# Designing a minibinder for a putative ovule protein from asterids

The site on this target, a putative ovule protein from asterids, poses a mixed chemical problem. Its helices display leucine, alanine, proline and tyrosine side chains, with glutamate and aspartate close by. A binder has to cover the nonpolar surface while leaving those carboxylates either in water or paired with something polar.

Target sequence: MDMHIHLSYCTPSGFRLLAANYLETREHKLFKQIEELIETAMVTPAEVAEQLLKEDEVDVSLNGLISFLHVKIKEKEEAKSKKVEATELETNQKKGSDEKGIEENLEEKKITK

Starting binder sequence: SAILELAFLLMQGVQFGSEEDFLNLLNSFIKEENGSYGPIKLSEKNIKELVSAYRYYKRKMEEGNLSAKERRKIRKEMWEALKKILEEAQQ

Structure prediction before any mutation:
């Protein structure tokens, strides 16, 4: 096996494997929600495993993972907002105003899709 | 993050591998004098603690008559033990 030198983000199928391995659970009502959140949260398998291993009870672990994923998504959105604020400050010194909304929307759309 | 990544990989070794696989994984993460895999440094004492934890939890998981809930509890305990050893190694 070749050496792996960067973090890979967890995929929906990777999550299912971790749930089967650590919770011995292959079907659950929360899986669809978790799989959707994982697409955007940009978390590693180790981070997911930590949430799955945090509690003994399956439902508690899965709800904890959902909360964790929402936090990671919020952190990502806040970091993006700080980048936009810095850009607006520079542009406001030069132009003055209304075109920033368009630029932000295009960046967010391309990144999240 | 490096601690979390190594703890996760060690968990995979206990659950699915032999002791040899576990030791090989440790060697891939441990380099003398800041090896290529990252900043984790482990003393001889730390390595002995990790191997002892591996042997203990592997044996517990292989006991008969465990329920799924009991296996999950053992996995939680193992995860916490591995992380603690790694965190203390980095103090």
């Amino acid at each position: 096996m070749d050496m792996h030198i960067h973090l890979s983000y967890c995929t929906p199928s990777g999550f299912r494997l971790l749930a089967a391995n650590y919770l011995e659970t292959r079907e659950h009502k929360l899986f669809k929600q978790i799989e959707e959140l994982i697409e955007t949260a940009m978390v590693t398998p180790a981070e997911v495993a930590e949430q799955l291993l945090k509690e003994d009870e399956v439902d508690v672990s899965l709800n904890g993972l959902i909360s964790f994923l929402h936090v990671k998504i919020k952190e990502k959105e806040e970091a993006k907002s700080k980048k936009v604020e810095a850009t607006e400050l520079e542009t406001n010194q030069k132009k003055g105003s209304d075109e920033k909304g368009i630029e932000e929307n295009l960046e967010e759309k391309k990144i999240t899709k | 993050s490096a601690i979390l990544e190594l703890a996760f990989l060690l968990m995979q070794g206990v659950q699915f591998g032999s002791e040899e696989d576990f030791l090989n994984l440790l060697n891939s993460f441990i380099k003398e004098e800041n090896g290529s895999y990252g900043p984790i440094k482990l003393s001889e004492k730390n390595i002995k603690e990790l191997v002892s934890a591996y042997r203990y939890y592997k044996r517990k998981m292989e006991e008969g008559n465990l329920s799924a809930k009991e296996r999950r509890k053992i996995r939680k305990e193992m995860w916490e033990a591995l992380k603690k050893i790694l965190e203390e190694a980095q103090q």

However plausible they look, all structures and binding effects here are computed predictions, not measurements.

The starting binder meets the target with helices 1 and 4. Each round makes substitutions in the current lead, initially the starting design, and they are carried forward only if the variant improves on it. Target residues are always labelled as such, and all other residues belong to the binder.

## Round 1

L4W/F8V changes two nonpolar residues on helix 1. L4 rests against target A46 and E50, while F8 sits among target L18, P45, A46 and A49. If this pair is introduced, the predicted verdict for binding is a large impairment.

W4 keeps only target E50 and V8 only target A46. The binder shifts, and Q12 and K76 lose their polar links to the target. Valine is probably too short for the nonpolar patch and tryptophan may fit poorly at position 4, but their effects cannot be separated.

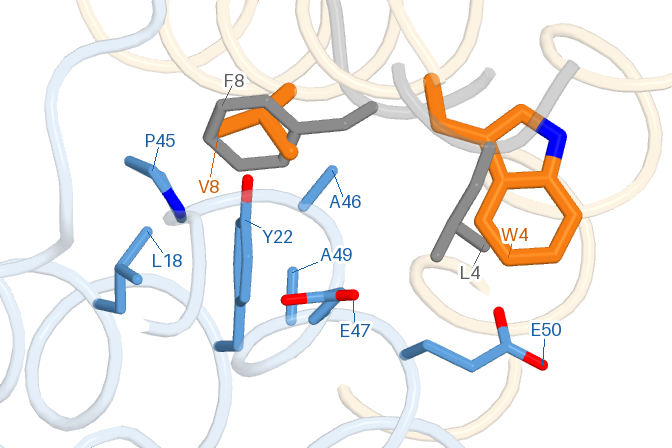
F8V and L4W near target L18, Y22, P45, A46, A49 and E50, with old side chains in gray, new ones in orange and target residues in blue. Here and below, any dashes link polar atoms that lie close in one sampled model; the text follows the consensus of the predictions, so the two can differ.

## Round 2

R72W/K76L replaces two positive residues on helix 4. R72 lies against target L23 and V58 and hydrogen-bonds to the backbone of target D56. K76 touches target K54 and forms a salt bridge with target D56. The expectation from modelling is that this pair greatly weakens binding.

The variant cannot be placed reliably, so its contacts are unknown. Removing positive, hydrogen-bonding groups beside an acidic target loop is a plausible cause.

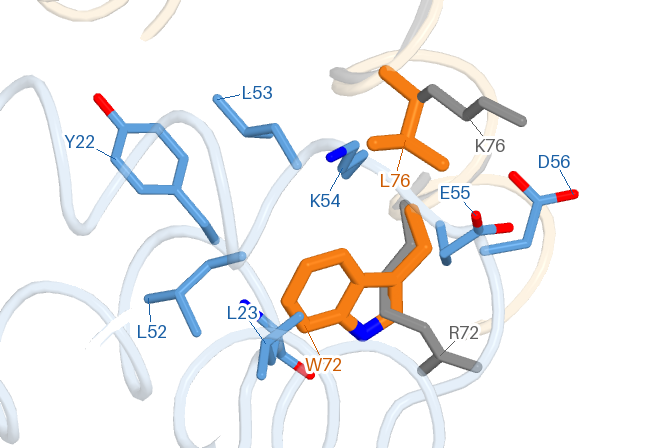
R72W and K76L, overlaid on the current lead's pose, near target Y22, L23, L53, K54 and D56.

## Round 3

K69Y/W79Y puts two tyrosines on helix 4, where K69 pairs with target E57 and W79 covers target E50 and L53. The combination seems to hurt predicted binding.

Y69 only grazes target D56, and the salt bridge is gone. Y79 reaches the same partners as tryptophan with a smaller ring. Either the lost charge pair or the reduced coverage could be responsible.

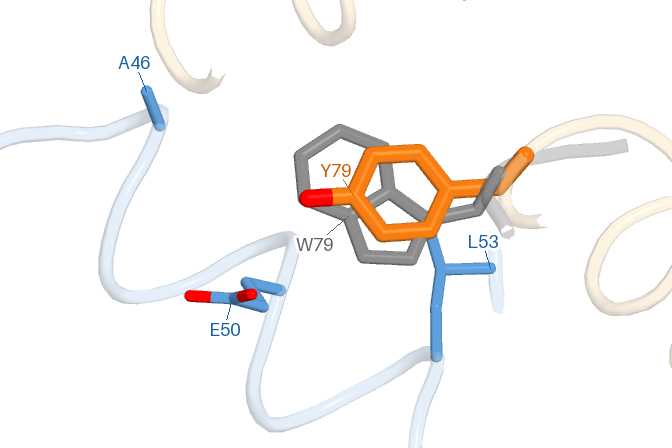
W79Y beside target A46, E50 and L53.

## Round 4

E5A/Q12K alters helix 1, where E5 lightly brushes target L7 and A46 and Q12 hydrogen-bonds to target Y22. With these substitutions, the computed verdict is impaired binding.

A5 remains marginal and K12 finds no lasting partner. F29 gains contact with target I5, but Q15 loses its bond to the backbone of target N21, and K76 its salt bridge to target D56. The polar losses probably outweigh the added packing.

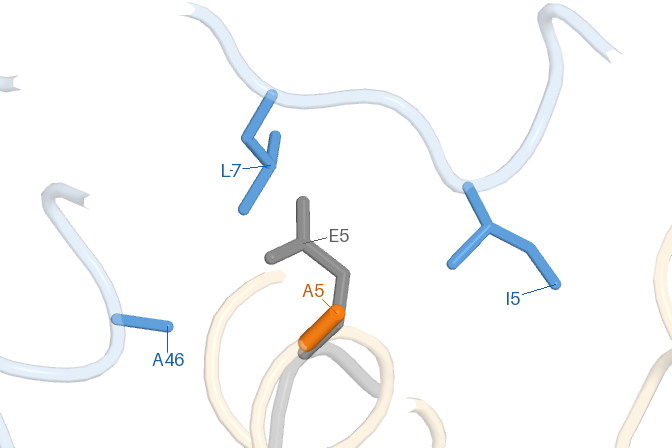
E5A beside target I5, L7 and A46.

## Round 5

L4E/E5D puts a carboxylate in place of the leucine lying on target A46 and E50, and shortens the acidic residue that skims target L7 and A46. Binding is expected to become much weaker.

No dependable arrangement of the complex emerges. E4 would trade nonpolar packing for a negative charge near target E50, so repulsion is a reasonable inference, although D5 may contribute.

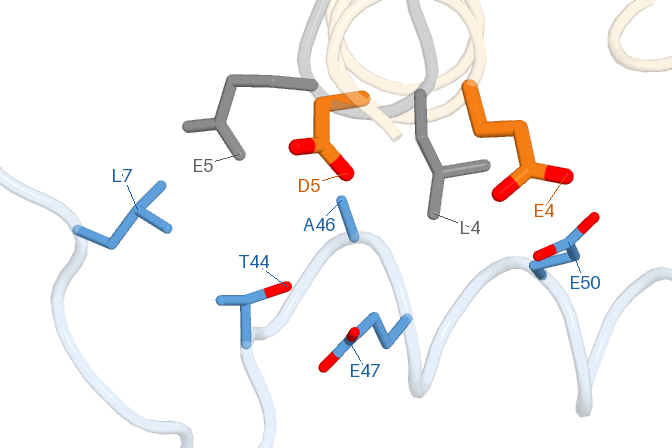
E5D and L4E, overlaid on the current lead's pose, near target L7, T44, A46, E47 and E50.

## Round 6

E5Y/R75V changes the peripheral E5 together with R75 on helix 4. That arginine lies against target Y22 and E24, bonding to the backbone of the first and pairing with the charge of the second. In the model, the change appears to hurt binding.

The binder repositions, with Y5 against target L7 and V75 touching only target Y22. Q15 trades its backbone bond for bonds to the side chains of target N21 and Y22, and A68 meets target E24. These gains apparently fail to replace the reach and polar contacts that valine lacks.

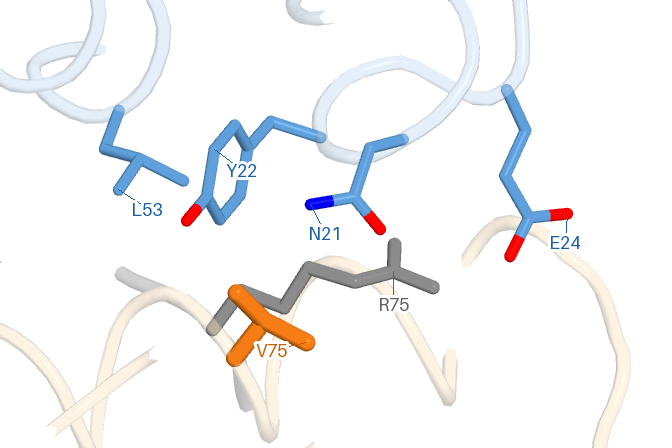
R75V beside target N21, Y22, E24 and L53.

## Round 7

F8W/S36T enlarges the ring that sits among target L18, P45, A46 and A49, and changes a loop serine with no regular target contact. If both are introduced, binding is predicted to be impaired.

W8 picks up target Y22 but gives up target A49, while T36 stays off the interface. This suggests that the patch selects for shape as well as nonpolar area, though an effect of the loop is not excluded.

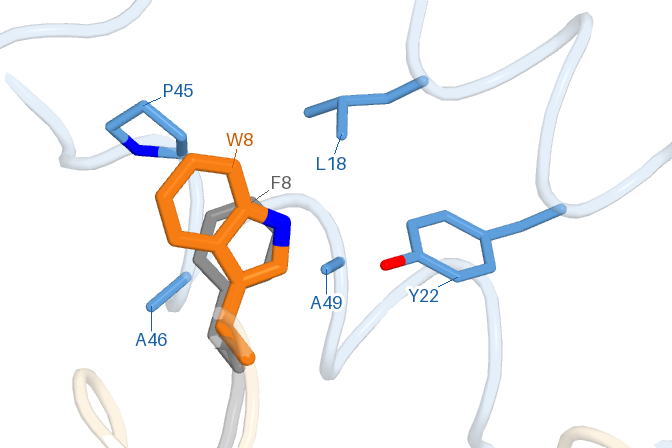
F8W among target L18, Y22, P45, A46 and A49.

## Round 8

Q12M/K83N affects both contact helices. Q12 hydrogen-bonds to target Y22, and K83 forms a salt bridge with target E50. The prediction is that the pair weakens binding severely.

M12 makes only glancing contact with target Y22, and N83 has no consistent partner. R75 adds a bond to the backbone of target N21. A likely explanation is that methionine hydrogen-bonds poorly and asparagine has neither the length nor the charge of lysine.

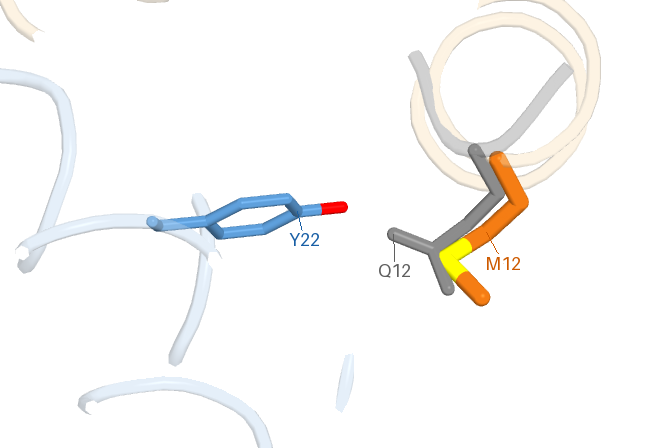
Q12M beside target Y22.

## Round 9

Q12F/A68R replaces the glutamine bonded to target Y22 and lengthens a helix 4 alanine that just reaches target E24. Together they seem to hurt modelled binding.

R68 lies against target E24 and hydrogen-bonds to target T25 and the backbone of target L23 and E24. F12, however, has no stable contact. The binder shifts, making some contacts elsewhere while breaking the links from Q15 to target N21 and from K69 to target E57. New hydrogen bonds may count for little when established ones are lost.

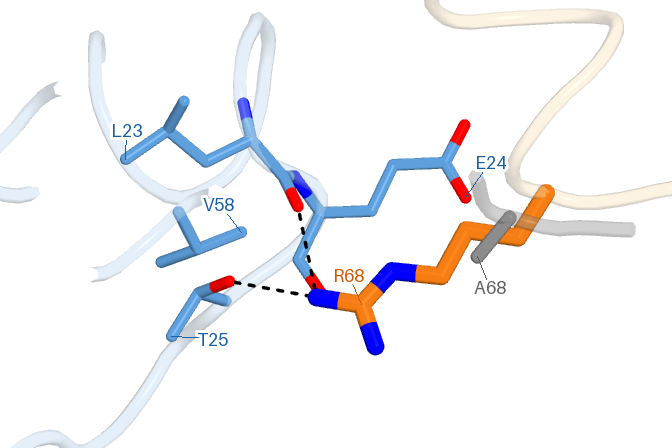
A68R beside target L23, E24, T25 and V58.

## Round 10

E20Q/K48E changes charges on helices 2 and 3, at positions with no sustained target contact. If the pair is introduced, the predicted verdict for binding is improvement, and this variant becomes the current lead.

Neither new residue engages the target, and K76 loses its salt bridge to target D56. The contacts do not explain the gain. An effect on the binder's own fold or charge distribution is possible.

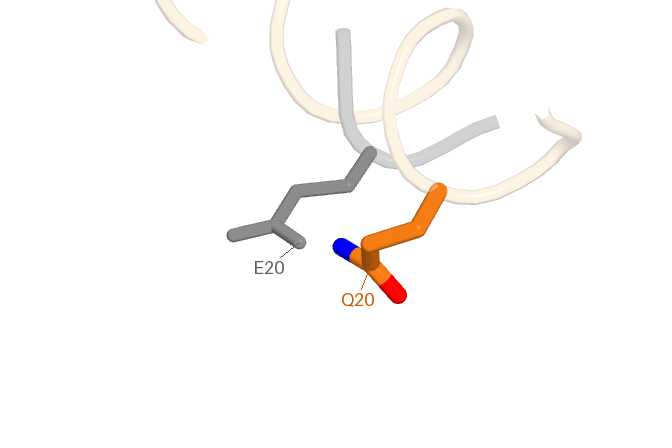
E20Q on the binder, with no target residue near enough to be drawn.

## Round 11

F8V/F16L removes two aromatic rings from helix 1. F8 occupies the patch around target L18 and P45, and F16 leans on target N21. The expected result is far weaker binding.

V8 touches only target A46, L16 makes no lasting contact, and Q15 loses its backbone bond to target N21 as the binder moves. The resemblance to round 1 supports the idea that valine underfills the patch.

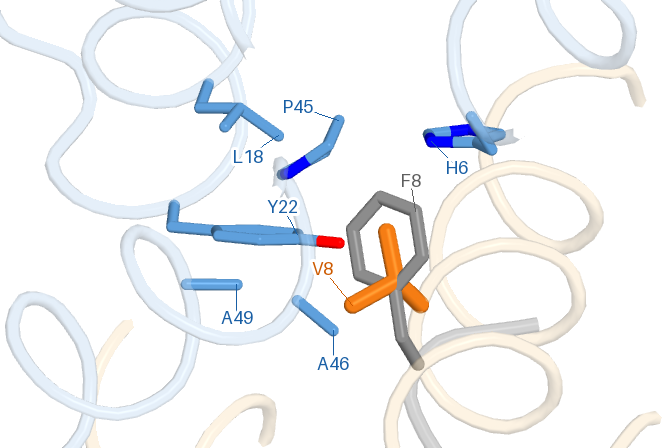
F8V among target H6, L18, Y22, P45, A46 and A49.

## Round 12

A7V/L9F enlarges the helix 1 residues on either side of F8, neither of which regularly touches the target. The pair seems to help predicted binding, and both substitutions join the current lead.

V7 and F9 also stay off the target. Elsewhere, K76 regains its salt bridge to target D56 and meets target L53, and W79 reaches target A49. Q15 and F16 loosen their hold around target N21 and Y22. The larger residues may adjust the binder's internal packing so that helix 4 sits more snugly.

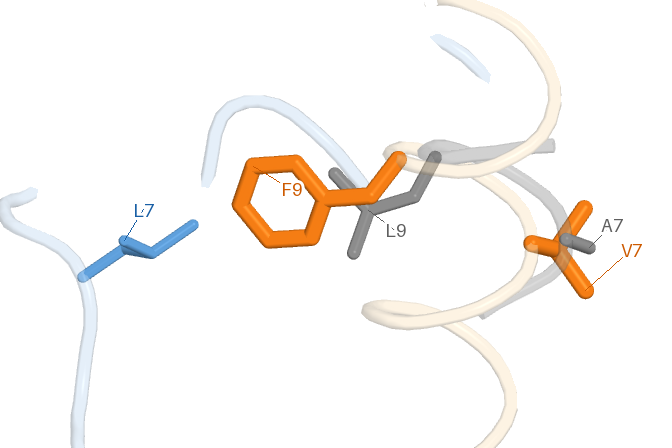
L9F and A7V, shown with target L7.

## Round 13

P39L/W79H changes a loop proline outside the interface and the tryptophan that now spans target Y22, A49, E50 and L53. With both in place, the computed verdict is impaired binding.

H79 retains only target E50 and L53, and L39 gains no partner. Like tyrosine in round 3, the smaller, more polar ring probably covers this surface less well, although losing the proline could also matter.

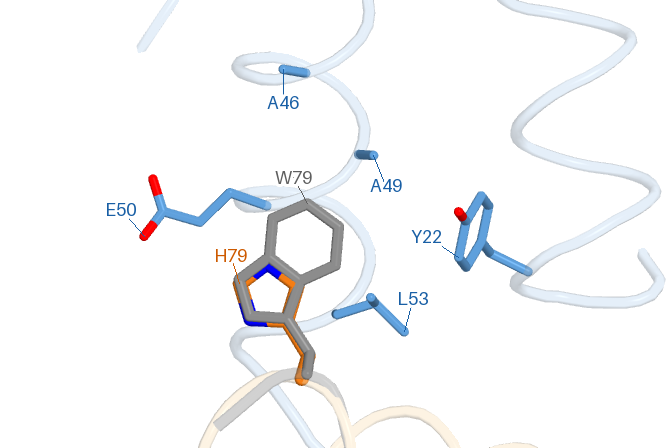
W79H beside target Y22, A46, A49, E50 and L53.

## Round 14

Q15L/R75K alters two residues facing the same target segment. Q15 now only skims target N21 and Y22. R75 bonds to both their backbones, rests on target Y22 and E24, and forms a salt bridge with the latter. The expectation is that binding stays about the same, so the current lead is kept.

K75 preserves the salt bridge and the bond to target N21. L15 settles against target Y22, and F16 returns to target N21. Lysine appears to do much of arginine's job, and the added packing may balance the rest.

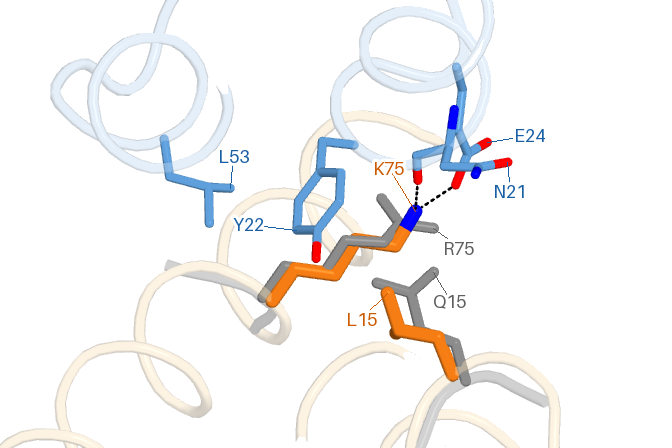
R75K and Q15L beside target N21, Y22, E24 and L53.

## Round 15

F8L/R71M replaces the ring contacting target L18, Y22, P45, A46 and A49, along with a helix 4 arginine that lies against target E24 and pairs with its charge. This appears to hurt predicted binding badly.

L8 misses target L18 and A49, and M71 scarcely reaches target E24. L4 loses some packing, and Q12 its bond to target Y22. Both an underfilled patch and the missing salt bridge are likely contributors.

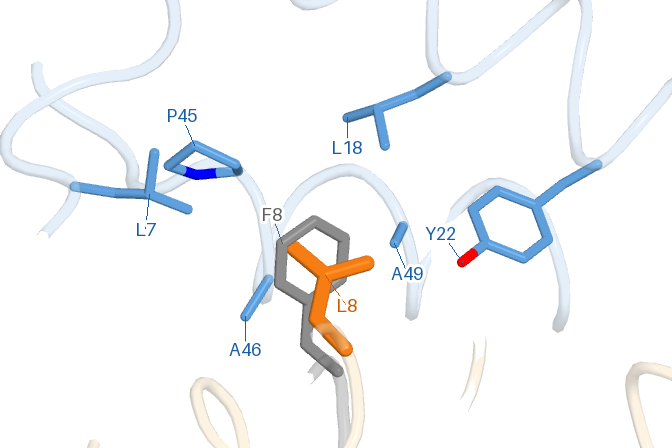
F8L among target L7, L18, Y22, P45, A46 and A49.

## Round 16

L4F/R72T changes the leucine lying on target A46, E47 and E50, and the arginine that reaches target L23, V58 and the backbone of target D56. If these are introduced, the predicted verdict is a large loss of binding.

The modelled placement is too uncertain to assign contacts. Threonine probably cannot span the distance arginine covers, and phenylalanine may be too bulky at position 4.

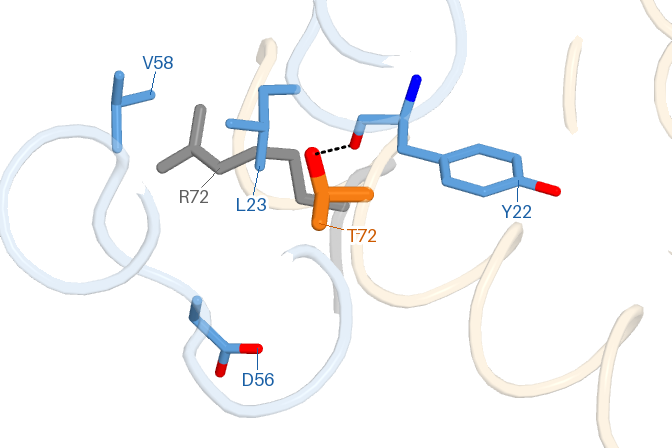
R72T with target Y22, L23, D56 and V58.

## Round 17

F8L/W79K removes an aromatic residue from each contact helix. F8 covers the patch around target L18 and P45, and W79 the adjoining surface out to target E50 and L53. The pair is expected to weaken binding greatly.

L8 again misses target L18 and A49, and K79 only brushes target E50 and L53. The binder shifts, losing polar links from Q12 and K69. Lysine forms no salt bridge with target E50, which suggests that position 79 needs a broad ring more than a complementary charge.

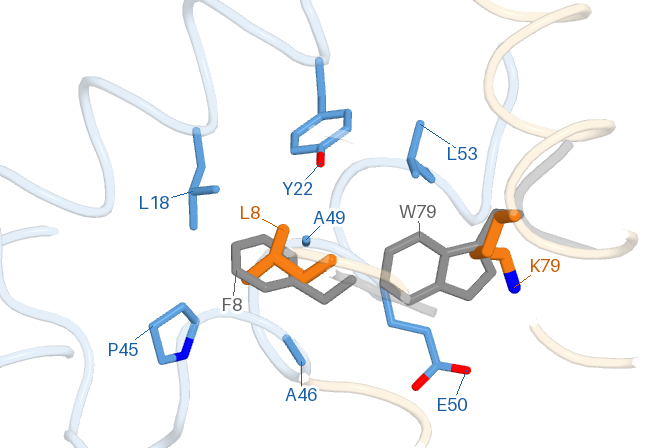
F8L and W79K with target L18, Y22, P45, A46, A49, E50 and L53.

## Round 18

L4Y/F9Y places two tyrosines on helix 1. L4 contacts target A46, E47 and E50, whereas F9 has no consistent target partner. In the model, this seems to hurt binding severely.

Y4 keeps only target E50, as tryptophan does in round 1, and Y9 stays off the interface. An aromatic ring probably fits poorly where leucine sits, though the added hydroxyl at position 9 could also disturb the binder.

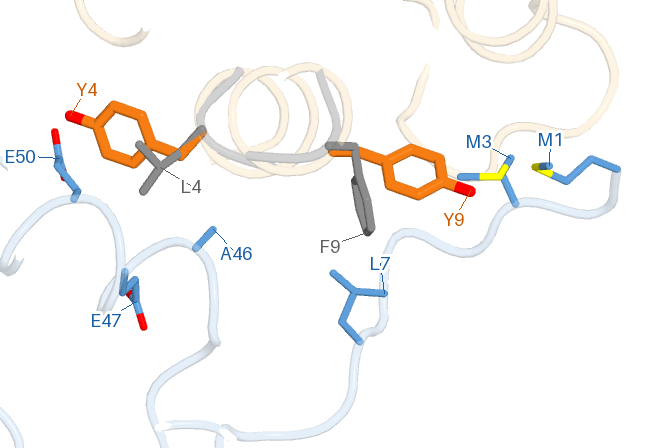
L4Y and F9Y with target M1, M3, L7, A46, E47 and E50.

## Round 19

I30R/R75K changes a loop isoleucine with no regular target contact, and the arginine that bonds to the backbone of target N21 and Y22 and pairs with target E24. With both introduced, the predicted verdict for binding is improvement, and the variant becomes the current lead.

K75 hydrogen-bonds to both the backbone and side chain of target N21, without the salt bridge. A68 gains contact with target E24 and R72 with target Y22, while R30 has no steady partner. Since R75K also appears in the neutral pair of round 14, it cannot simply take the credit. The extra positive charge of R30 may suit this acidic site.

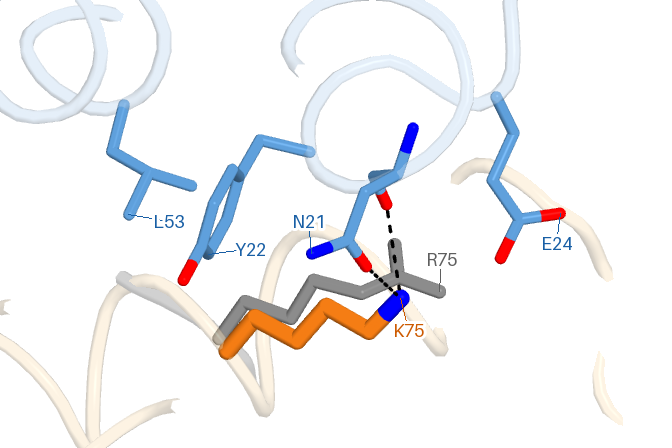
R75K beside target N21, Y22, E24 and L53.

## The final design

The best design is the lead from round 19, which carries A7V/L9F/E20Q/I30R/K48E/R75K. It is predicted to bind far better than the starting design, and its interface is modelled with confidence.

Final binder sequence: SAILELVFFLMQGVQFGSEQDFLNLLNSFRKEENGSYGPIKLSEKNIEELVSAYRYYKRKMEEGNLSAKERRKIKKEMWEALKKILEEAQQ

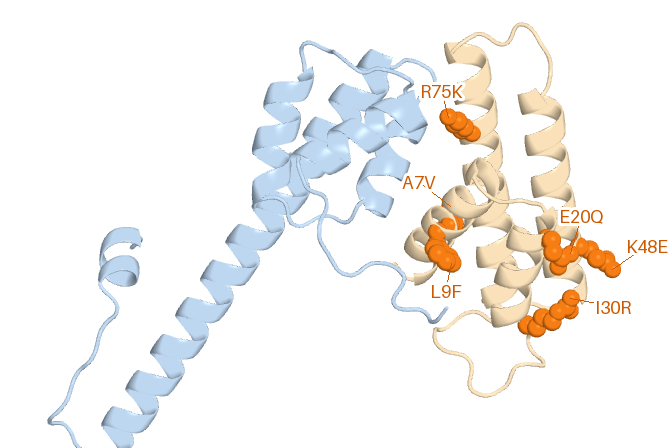
The whole final complex, with the target in pale blue, the binder in pale orange and side chains that differ from the start as orange spheres.

## What this target wants from a binder

The predictions favor a nonpolar core of closely matched shapes: leucine at position 4 against target A46, E47 and E50, phenylalanine at 8 among target L18, P45, A46 and A49, and tryptophan at 79 across target A49, E50 and L53. Because substitutions come in pairs throughout, each individual preference is an inference.

Around that core, they favor long, positive side chains on helix 4. K69 pairs with target E57, R71 with target E24, K76 with target D56 and K83 with target E50, while R72 reaches from target L23 to the backbone of target D56. Position 75 accepts arginine or lysine. Glutamine is favored over the alternatives tried at 12, although its bond to target Y22 is absent from the final model, where Q15 bonds to that residue and E5 to target T44.

The predictions argue against aromatic or acidic residues at 4, smaller or larger residues at 8, replacing tryptophan at 79, and neutralizing the positive residues that face the target. Apart from the conservative R75K, every retained substitution lies outside the direct interface, so the favored approach is to preserve the contact chemistry and vary the positions around it.